# Mutations in a nanobody designed against a tetratricopeptide repeat protein

The nanobody covered a mostly helical surface of its target, a tetratricopeptide repeat protein. Aliphatic and aromatic side chains lay there among lysines and acidic residues, beside a short loop.

Target sequence: MNFTSFQQSISSSAPPSEASLYLQALWHDAKGDWDKAHVLIQDLPDQNAAWIHAYLHRKEGDNWNADYWYRRAGKKRPQQTLEEEWQSIASALLEEE

Starting nanobody: QVQLQESGGGLVQPGGSLRLSCAASGFPVNVWRMSWVRQAPGEGREWVSDIGVFFGITYYADSVKGRFTIARDNVKNTLYLLMDSLKSDDTAVYYCARYRRWPSIDEAFGYWGQGTQVTVSS

Predicted starting complex, target first:
């Protein structure tokens, strides 16, 4: 699955069946379900989950919590827009698959 | 501080048109799913229309399809509802809202505006 097909899937009623939990979190966020996105990754221990976690807290304006999770992901809070960051995370995850 | 403020309501004849605005502050309007919801006197809240995160996918209640258009302007940070072919049944207070959890209307919204009155009468 490439980025274009993932982005097109946002118009569907469910995430692609082959999508990882990380991609499903981004899918639900883009669908408007912040809570579902957060639940899917909040207990996962790896750096990809931490990156999504940080993005979700930046999106809600909780920059203190966001910066904690950026550090766990090995990153700093970006200068990108939230839309640009969403695209960066999705692209990185798709390259790993 | 998140705030939503509706404007543009008024009195209009059946078949008329109105444009509602919702000025948002404290967040960019394109990063949250945004909604128009209406409430007629003595009735429950009725979902009208949504616009999705980033890509602007739009959704409409069957009662307004083909007559209403949701739009947003990311530069002005404003959500719009363009209402055409208005009917007496469209009389309500119209609210804009920001989703936290889709698709539940009662628990989905963390923030609501104060509403703008639309009255359609001959």
């Amino acid at each position: 699955m490439n980025f274009t097909s993932f982005q097109q899937s946002i118009s569907s009623s469910a995430p692609p069946s082959e999508a990882s939990l990380y991609l499903q979190a981004l899918w639900h966020d883009a669908k408007g379900d912040w809570d579902k996105a957060h639940v899917l990754i909040q207990d996962l221990p790896d750096q990809n989950a931490a990156w999504i976690h940080a993005y979700l807290h930046r999106k809600e304006g909780d920059n203190w919590n966001a910066d904690y999770w950026y550090r766990r992901a090995g990153k700093k809070r970006p200068q990108q827009t939230l839309e640009e960051e969403w695209q960066s995370i999705a692209s990185a995850l798709l390259e790993e698959e | 501080q998140v705030q939503l403020q509706e404007s543009g309501g008024g009195l209009v004849q059946p078949g008329g048109s109105l444009r509602l605005s919702c000025a948002a502050s404290g967040f960019p309007v394109n990063v949250w799913r945004m909604s128009w919801v209406r409430q007629a006197p003595g009735e429950g809240r009725e979902w009208v229309s949504d616009i999705g995160v980033f890509f602007g996918i739009t959704y409409y209640a069957d009662s307004v399809k083909g007559r209403f258009t949701i739009a947003r302007d990311n530069v002005k940070n404003t959500l719009y509802l363009l209402m055409d072919s208005l009917k007496s049944d469209d009389t309500a207070v119209y609210y804009c809202a920001r989703y936290r959890r889709w698709p539940s209307i009662d628990e989905a919204f963390g923030y609501w505006g104060q509403g703008t009155q639309v009255t359609v009468s001959s």

All structures were predicted, and every binding outcome was computed from them rather than measured. Residues were numbered sequentially along each chain, not by an antibody scheme.

Initially, the binder's CDR1 lay against target W34, K59 and E60, its CDR2 covered a hydrophobic patch including target I10, A30, L82 and W86, and its CDR3 met target K31, W34 and D35. Each mutant was built on and compared with the current lead, at first the starting nanobody.

## W32->K, F55->Y and W102->K

Together, W32->K, F55->Y and W102->K were predicted to reduce affinity. Binder W32 had rested against target W34, K59 and E60, binder F55 against target Q7, I10 and W86, and binder W102 against target K31. The mutant could not be placed reliably. Trading tryptophans for lysines near target lysines may have cost packing and added repulsion.

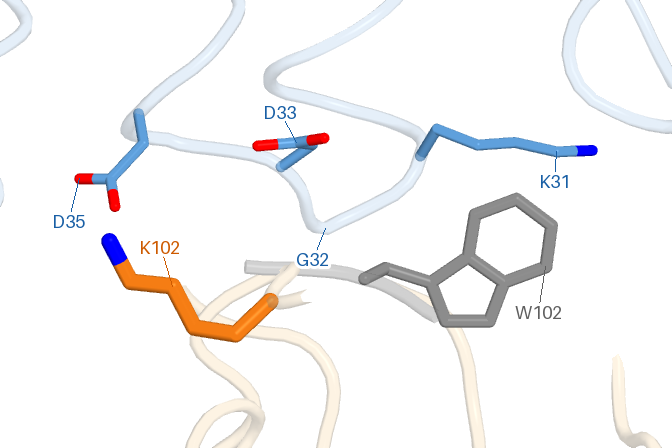
W102->K on the earlier pose near target K31 and D33, with the old side chain gray, the new orange and target residues blue. Throughout, dashed lines are the polar contacts of just the one model drawn; the text goes by what most predictions agree on, which may be fewer bonds.

## F55->H and R101->K

With F55->H and R101->K, the binder was expected to grip the target less well. Its pose was uncertain, but histidine plausibly suited target I10 and W86 less than the more hydrophobic phenylalanine did. Binder R101 had touched target D35, and lysine preserved its charge but not its shape.

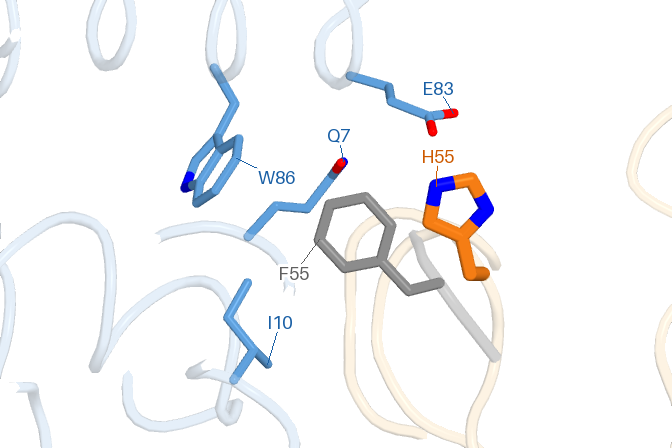
F55->H beside target Q7, I10 and W86.

## Y99->F

Y99->F was flagged by the prediction as probably tighter than the current lead, and was carried forward. Either ring at this CDR3 position only grazed target G32, so direct contacts did not explain the gain. Neighbouring binder R100 gained a backbone hydrogen bond with target D35, suggesting that removing the hydroxyl let the loop settle differently.

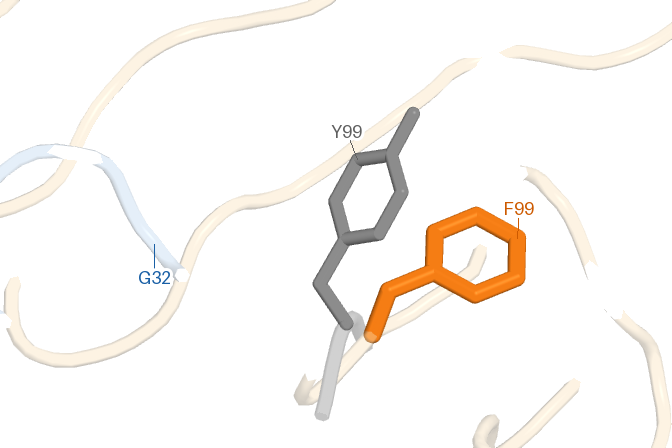
Y99->F beside target G32.

## F54->L and W102->Y

In the mutant carrying F54->L and W102->Y, the modelled hold on the target was far weaker. Binder F54 had lain against target L82, E83 and W86, and binder W102 against target K31. No dependable pose emerged, though both smaller replacements may have covered less surface.

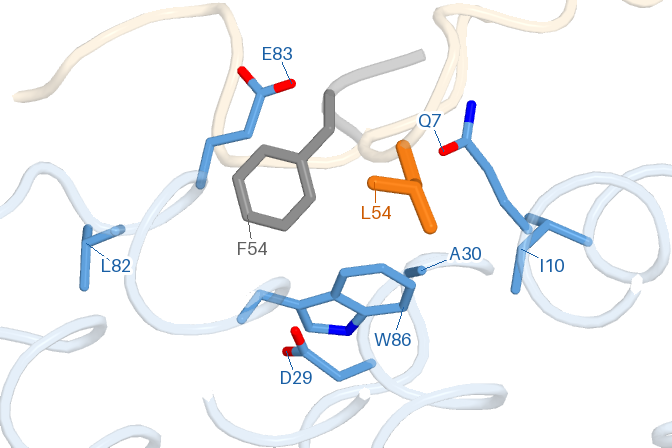
F54->L on the earlier pose near target L82, E83 and W86.

## R33->L, V53->H and F55->L

Given R33->L, V53->H and F55->L, the nanobody was expected to bind far worse. The original residues had touched target G32, target A30, and target Q7 and W86, respectively. The new contacts were unresolved. Histidine may have crowded target A30, while the leucines lacked arginine's reach and phenylalanine's flat face.

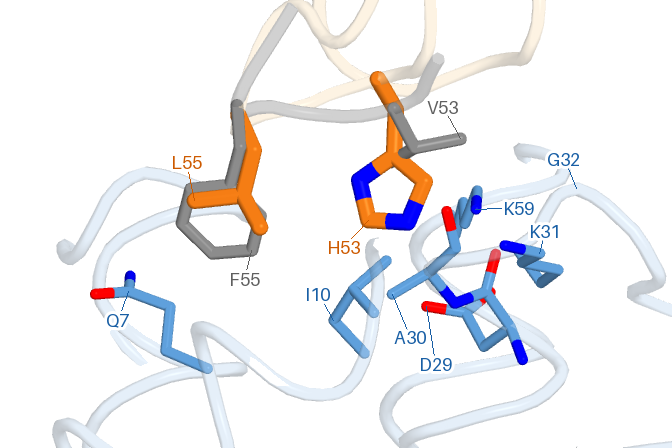
V53->H and F55->L near target Q7, I10 and A30.

## F55->Q, R100->F and R101->L

Relative to the current lead, F55->Q, R100->F and R101->L sharply lowered predicted affinity. Binder R100 had formed salt bridges with target D35 and E60, and binder R101 with target D35. The mutant had no trustworthy pose, but it lacked both positive charges as well as the ring facing target W86, and any of these losses could have mattered.

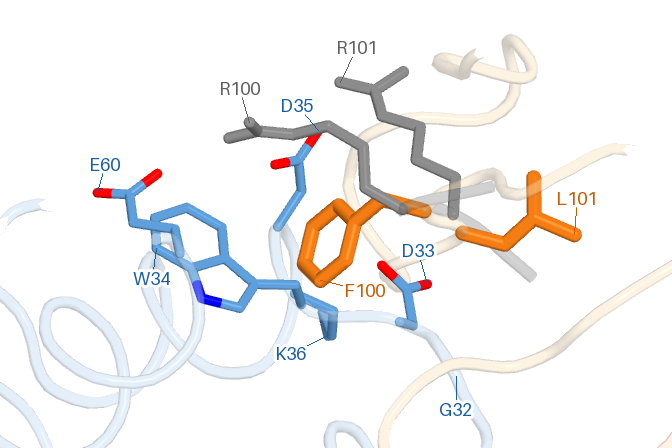
R100->F and R101->L on the earlier pose near target W34, D35 and E60.

## F54->D

F54->D alone was computed to be strongly affinity-reducing. Although the mutant's placement was unclear, a short carboxylate seemed a poor substitute for a ring against target L82 and W86, and target E83 may have repelled it.

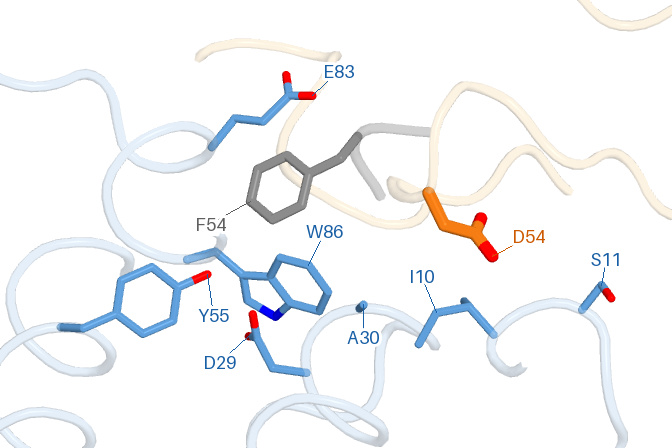
F54->D on the earlier pose near target D29, E83 and W86.

## W32->D

With W32->D, the predicted grip on the target was much poorer. The CDR1 tryptophan had spanned target W34, K59 and E60, and no reliable pose was found without it. Aspartate probably surrendered that broad packing while bringing negative charge near target E60.

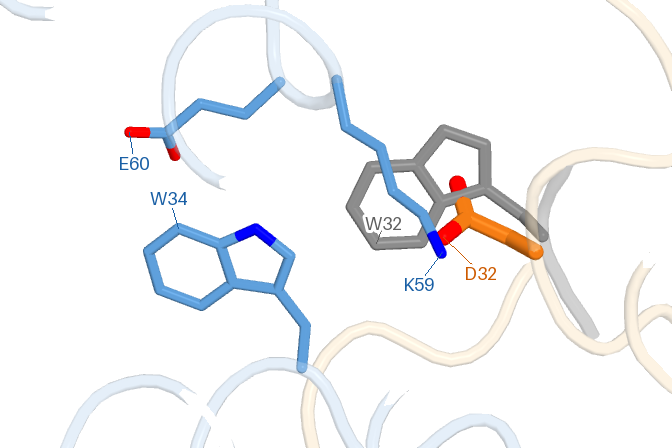
W32->D on the earlier pose near target W34, K59 and E60.

## W32->D and R100->N

Pairing W32->D with R100->N was predicted to leave binding far looser than in the current lead. Besides its salt bridges, binder R100 had made packing contacts and backbone hydrogen bonds with target W34 and D35. The new arrangement was uncertain, and because W32->D had been so costly alone, the mutant revealed little about asparagine.

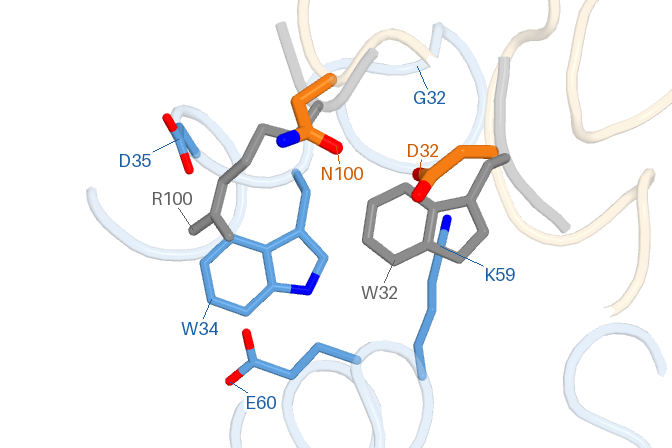
R100->N and W32->D on the earlier pose near target W34, D35 and E60.

## G56->N, R100->K and W102->F

After G56->N, R100->K and W102->F, the binder's computed hold was much weaker. The complex could not be modelled with confidence. Lysine kept the charge facing target D35 and E60 but not arginine's hydrogen-bonding geometry, and phenylalanine offered target K31 a smaller ring. Binder G56 had made no lasting contact, although its flexibility may have served CDR2.

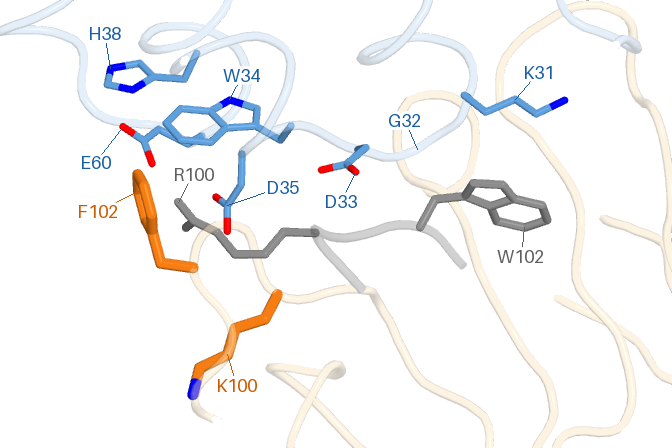
R100->K and W102->F on the earlier pose near target K31, D35 and E60.

## W32->Y and A108->D

Given W32->Y and A108->D, the nanobody was predicted to bind much less well. Its position on the target was unsettled. Tyrosine may have been too small to span target W34, K59 and E60, but the new charge could also have disturbed CDR3, even though binder A108 had no persistent target contact.

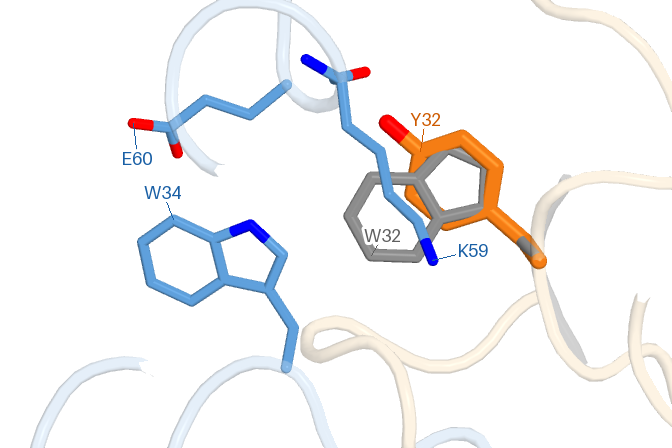
W32->Y on the earlier pose near target W34, K59 and E60.

## V29->L, V53->P and F109->D

Against the current lead, V29->L, V53->P and F109->D raised predicted affinity, and all were kept. Binder V53 had touched target A30, whereas proline also reached target G32, and binder V31 gained packing against target K59. Proline may have stiffened CDR2 in a favourable shape. Binder positions 29 and 109 had no steady target contact before or after, but could have contributed indirectly.

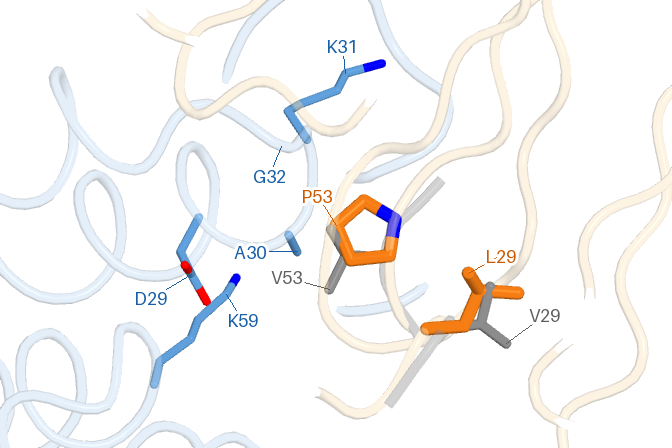
V53->P and V29->L with target A30, G32 and K59.

## F54->Y and R101->G

F54->Y with R101->G was computed to enhance affinity, and this mutant became the current lead. Binder F54 had contacted target A30, E83 and W86. Tyrosine lay against target L82, E83 and W86 and added a hydrogen bond to target Y55, a plausible source of the gain. Binder R101 had rested on target D35, while glycine only brushed target G32, D33 and D35. The two effects were not separated.

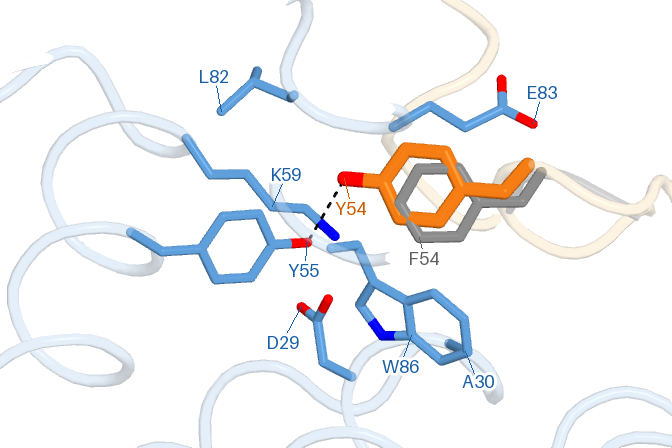
F54->Y beside target Y55, L82, E83 and W86.

## V31->A and Y54->R

With V31->A and Y54->R, the binder was expected to grip far less well. Both original residues had touched target L82, and the backbone of binder V31 had hydrogen-bonded to target K59. No convincing pose remained. Shortening the valine and replacing the ring with a flexible cation probably eroded the hydrophobic packing.

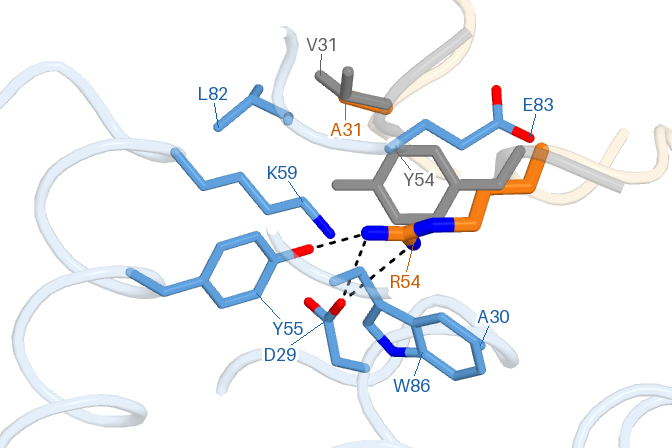
Y54->R and V31->A near target Y55, K59 and L82.

## R33->E, P53->I and Y54->Q

The prediction flagged R33->E, P53->I and Y54->Q as probably far looser than the current lead. Binder R33 had hydrogen-bonded to the backbone of target K31, and binder P53 had fitted against target A30, K31 and G32. The new contacts could not be established, but glutamate lacked arginine's hydrogen-bond donors, isoleucine lacked proline's constraint, and glutamine offered target W86 no ring.

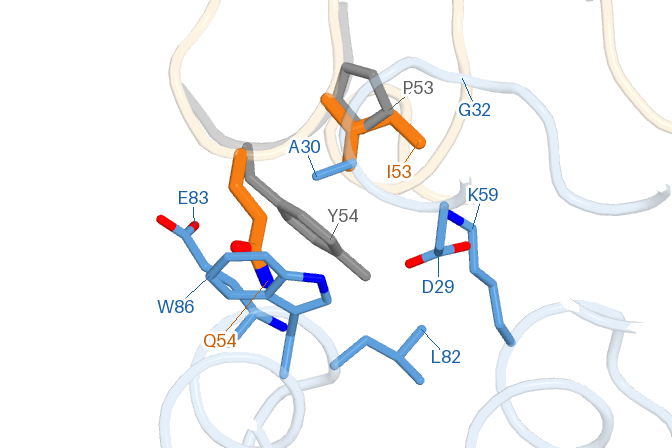
Y54->Q and P53->I on the earlier pose near target A30, G32 and W86.

## I57->Y and R100->W

In the mutant with I57->Y and R100->W, the predicted hold was far weaker. Tyrosine touched target I10 and S11, as isoleucine had. Tryptophan lay against target W34 and E60 and made backbone hydrogen bonds with target W34 and D35, but arginine's salt bridges to target D35 and E60 were gone. Binder R33 also lost its hydrogen bond to target K31. Packing apparently could not replace these polar interactions, although I57->Y may have shared the cost.

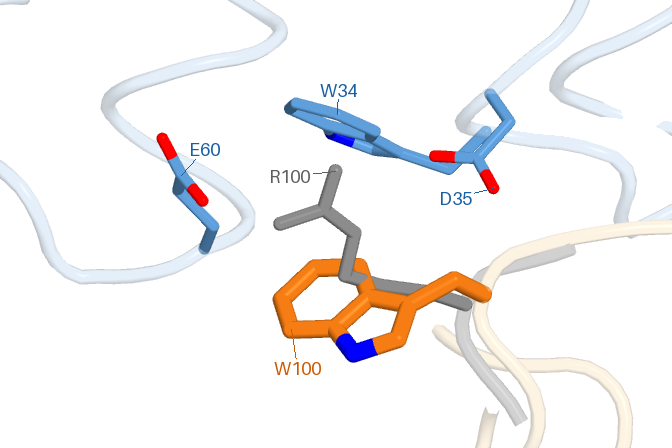
R100->W beside target W34, D35 and E60.

## P28->T, L29->A and Y54->F

Given P28->T, L29->A and Y54->F, the nanobody was expected to bind far worse. Phenylalanine still met target L82, E83 and W86 but lost the hydrogen bond to target Y55. Binder positions 28 and 29 made no lasting target contact in either form, though the substitutions may have loosened CDR1.

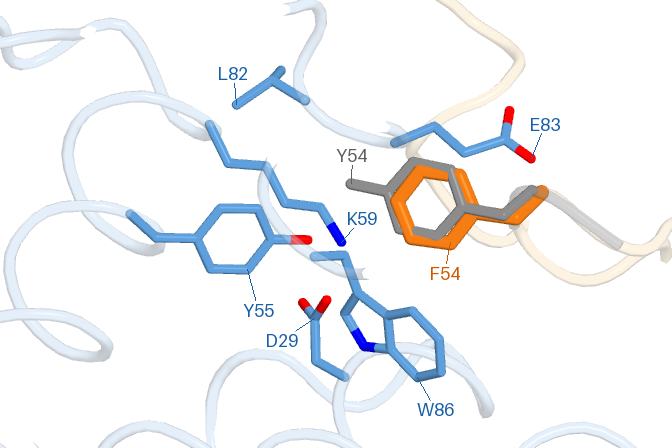
Y54->F beside target Y55, L82, E83 and W86.

## The final design and the target's preferences

The best design carried V29->L, V53->P, F54->Y, Y99->F, R101->G and F109->D. It ranked far above the start in predicted binding, and its interface was modelled with moderate confidence.

Final sequence: QVQLQESGGGLVQPGGSLRLSCAASGFPLNVWRMSWVRQAPGEGREWVSDIGPYFGITYYADSVKGRFTIARDNVKNTLYLLMDSLKSDDTAVYYCARFRGWPSIDEADGYWGQGTQVTVSS

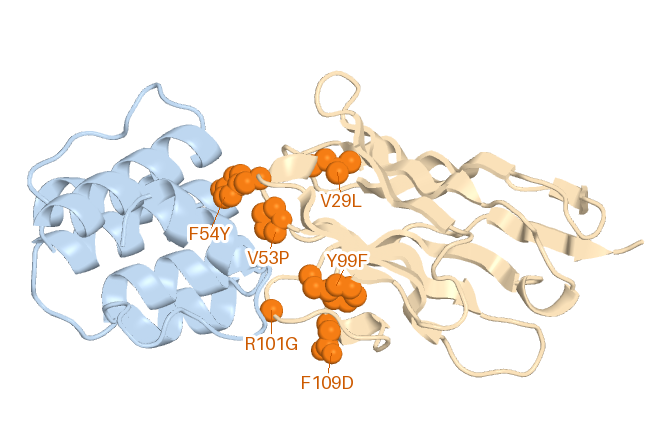
The final complex, with the target pale blue, the binder pale orange and side chains that differ from the start as orange spheres.

The predictions favoured aromatic packing bordered by polar interactions. In CDR1, they preferred binder W32 across target W34, K59 and E60, flanked by binder V31 on target L82 and binder R33 bonding to the backbone of target K31. In CDR2, they favoured a compact proline at 53, a tyrosine at 54 reaching target Y55 and W86, and hydrophobic residues at 55 and 57 over target I10. In CDR3, they favoured arginine at 100, pairing with target D35 and E60, beside phenylalanine at 99, while arginine at 101 was dispensable. Binder W102 covered target K31 and D33, and binder Y59, never varied, hydrogen-bonded to target K31.

The clearest changes to avoid were aspartates at binder positions 32 and 54, each tested alone. Replacing binder R33, F55, R100 or W102 was also consistently disfavoured, but always alongside other mutations, so their individual importance remained an inference.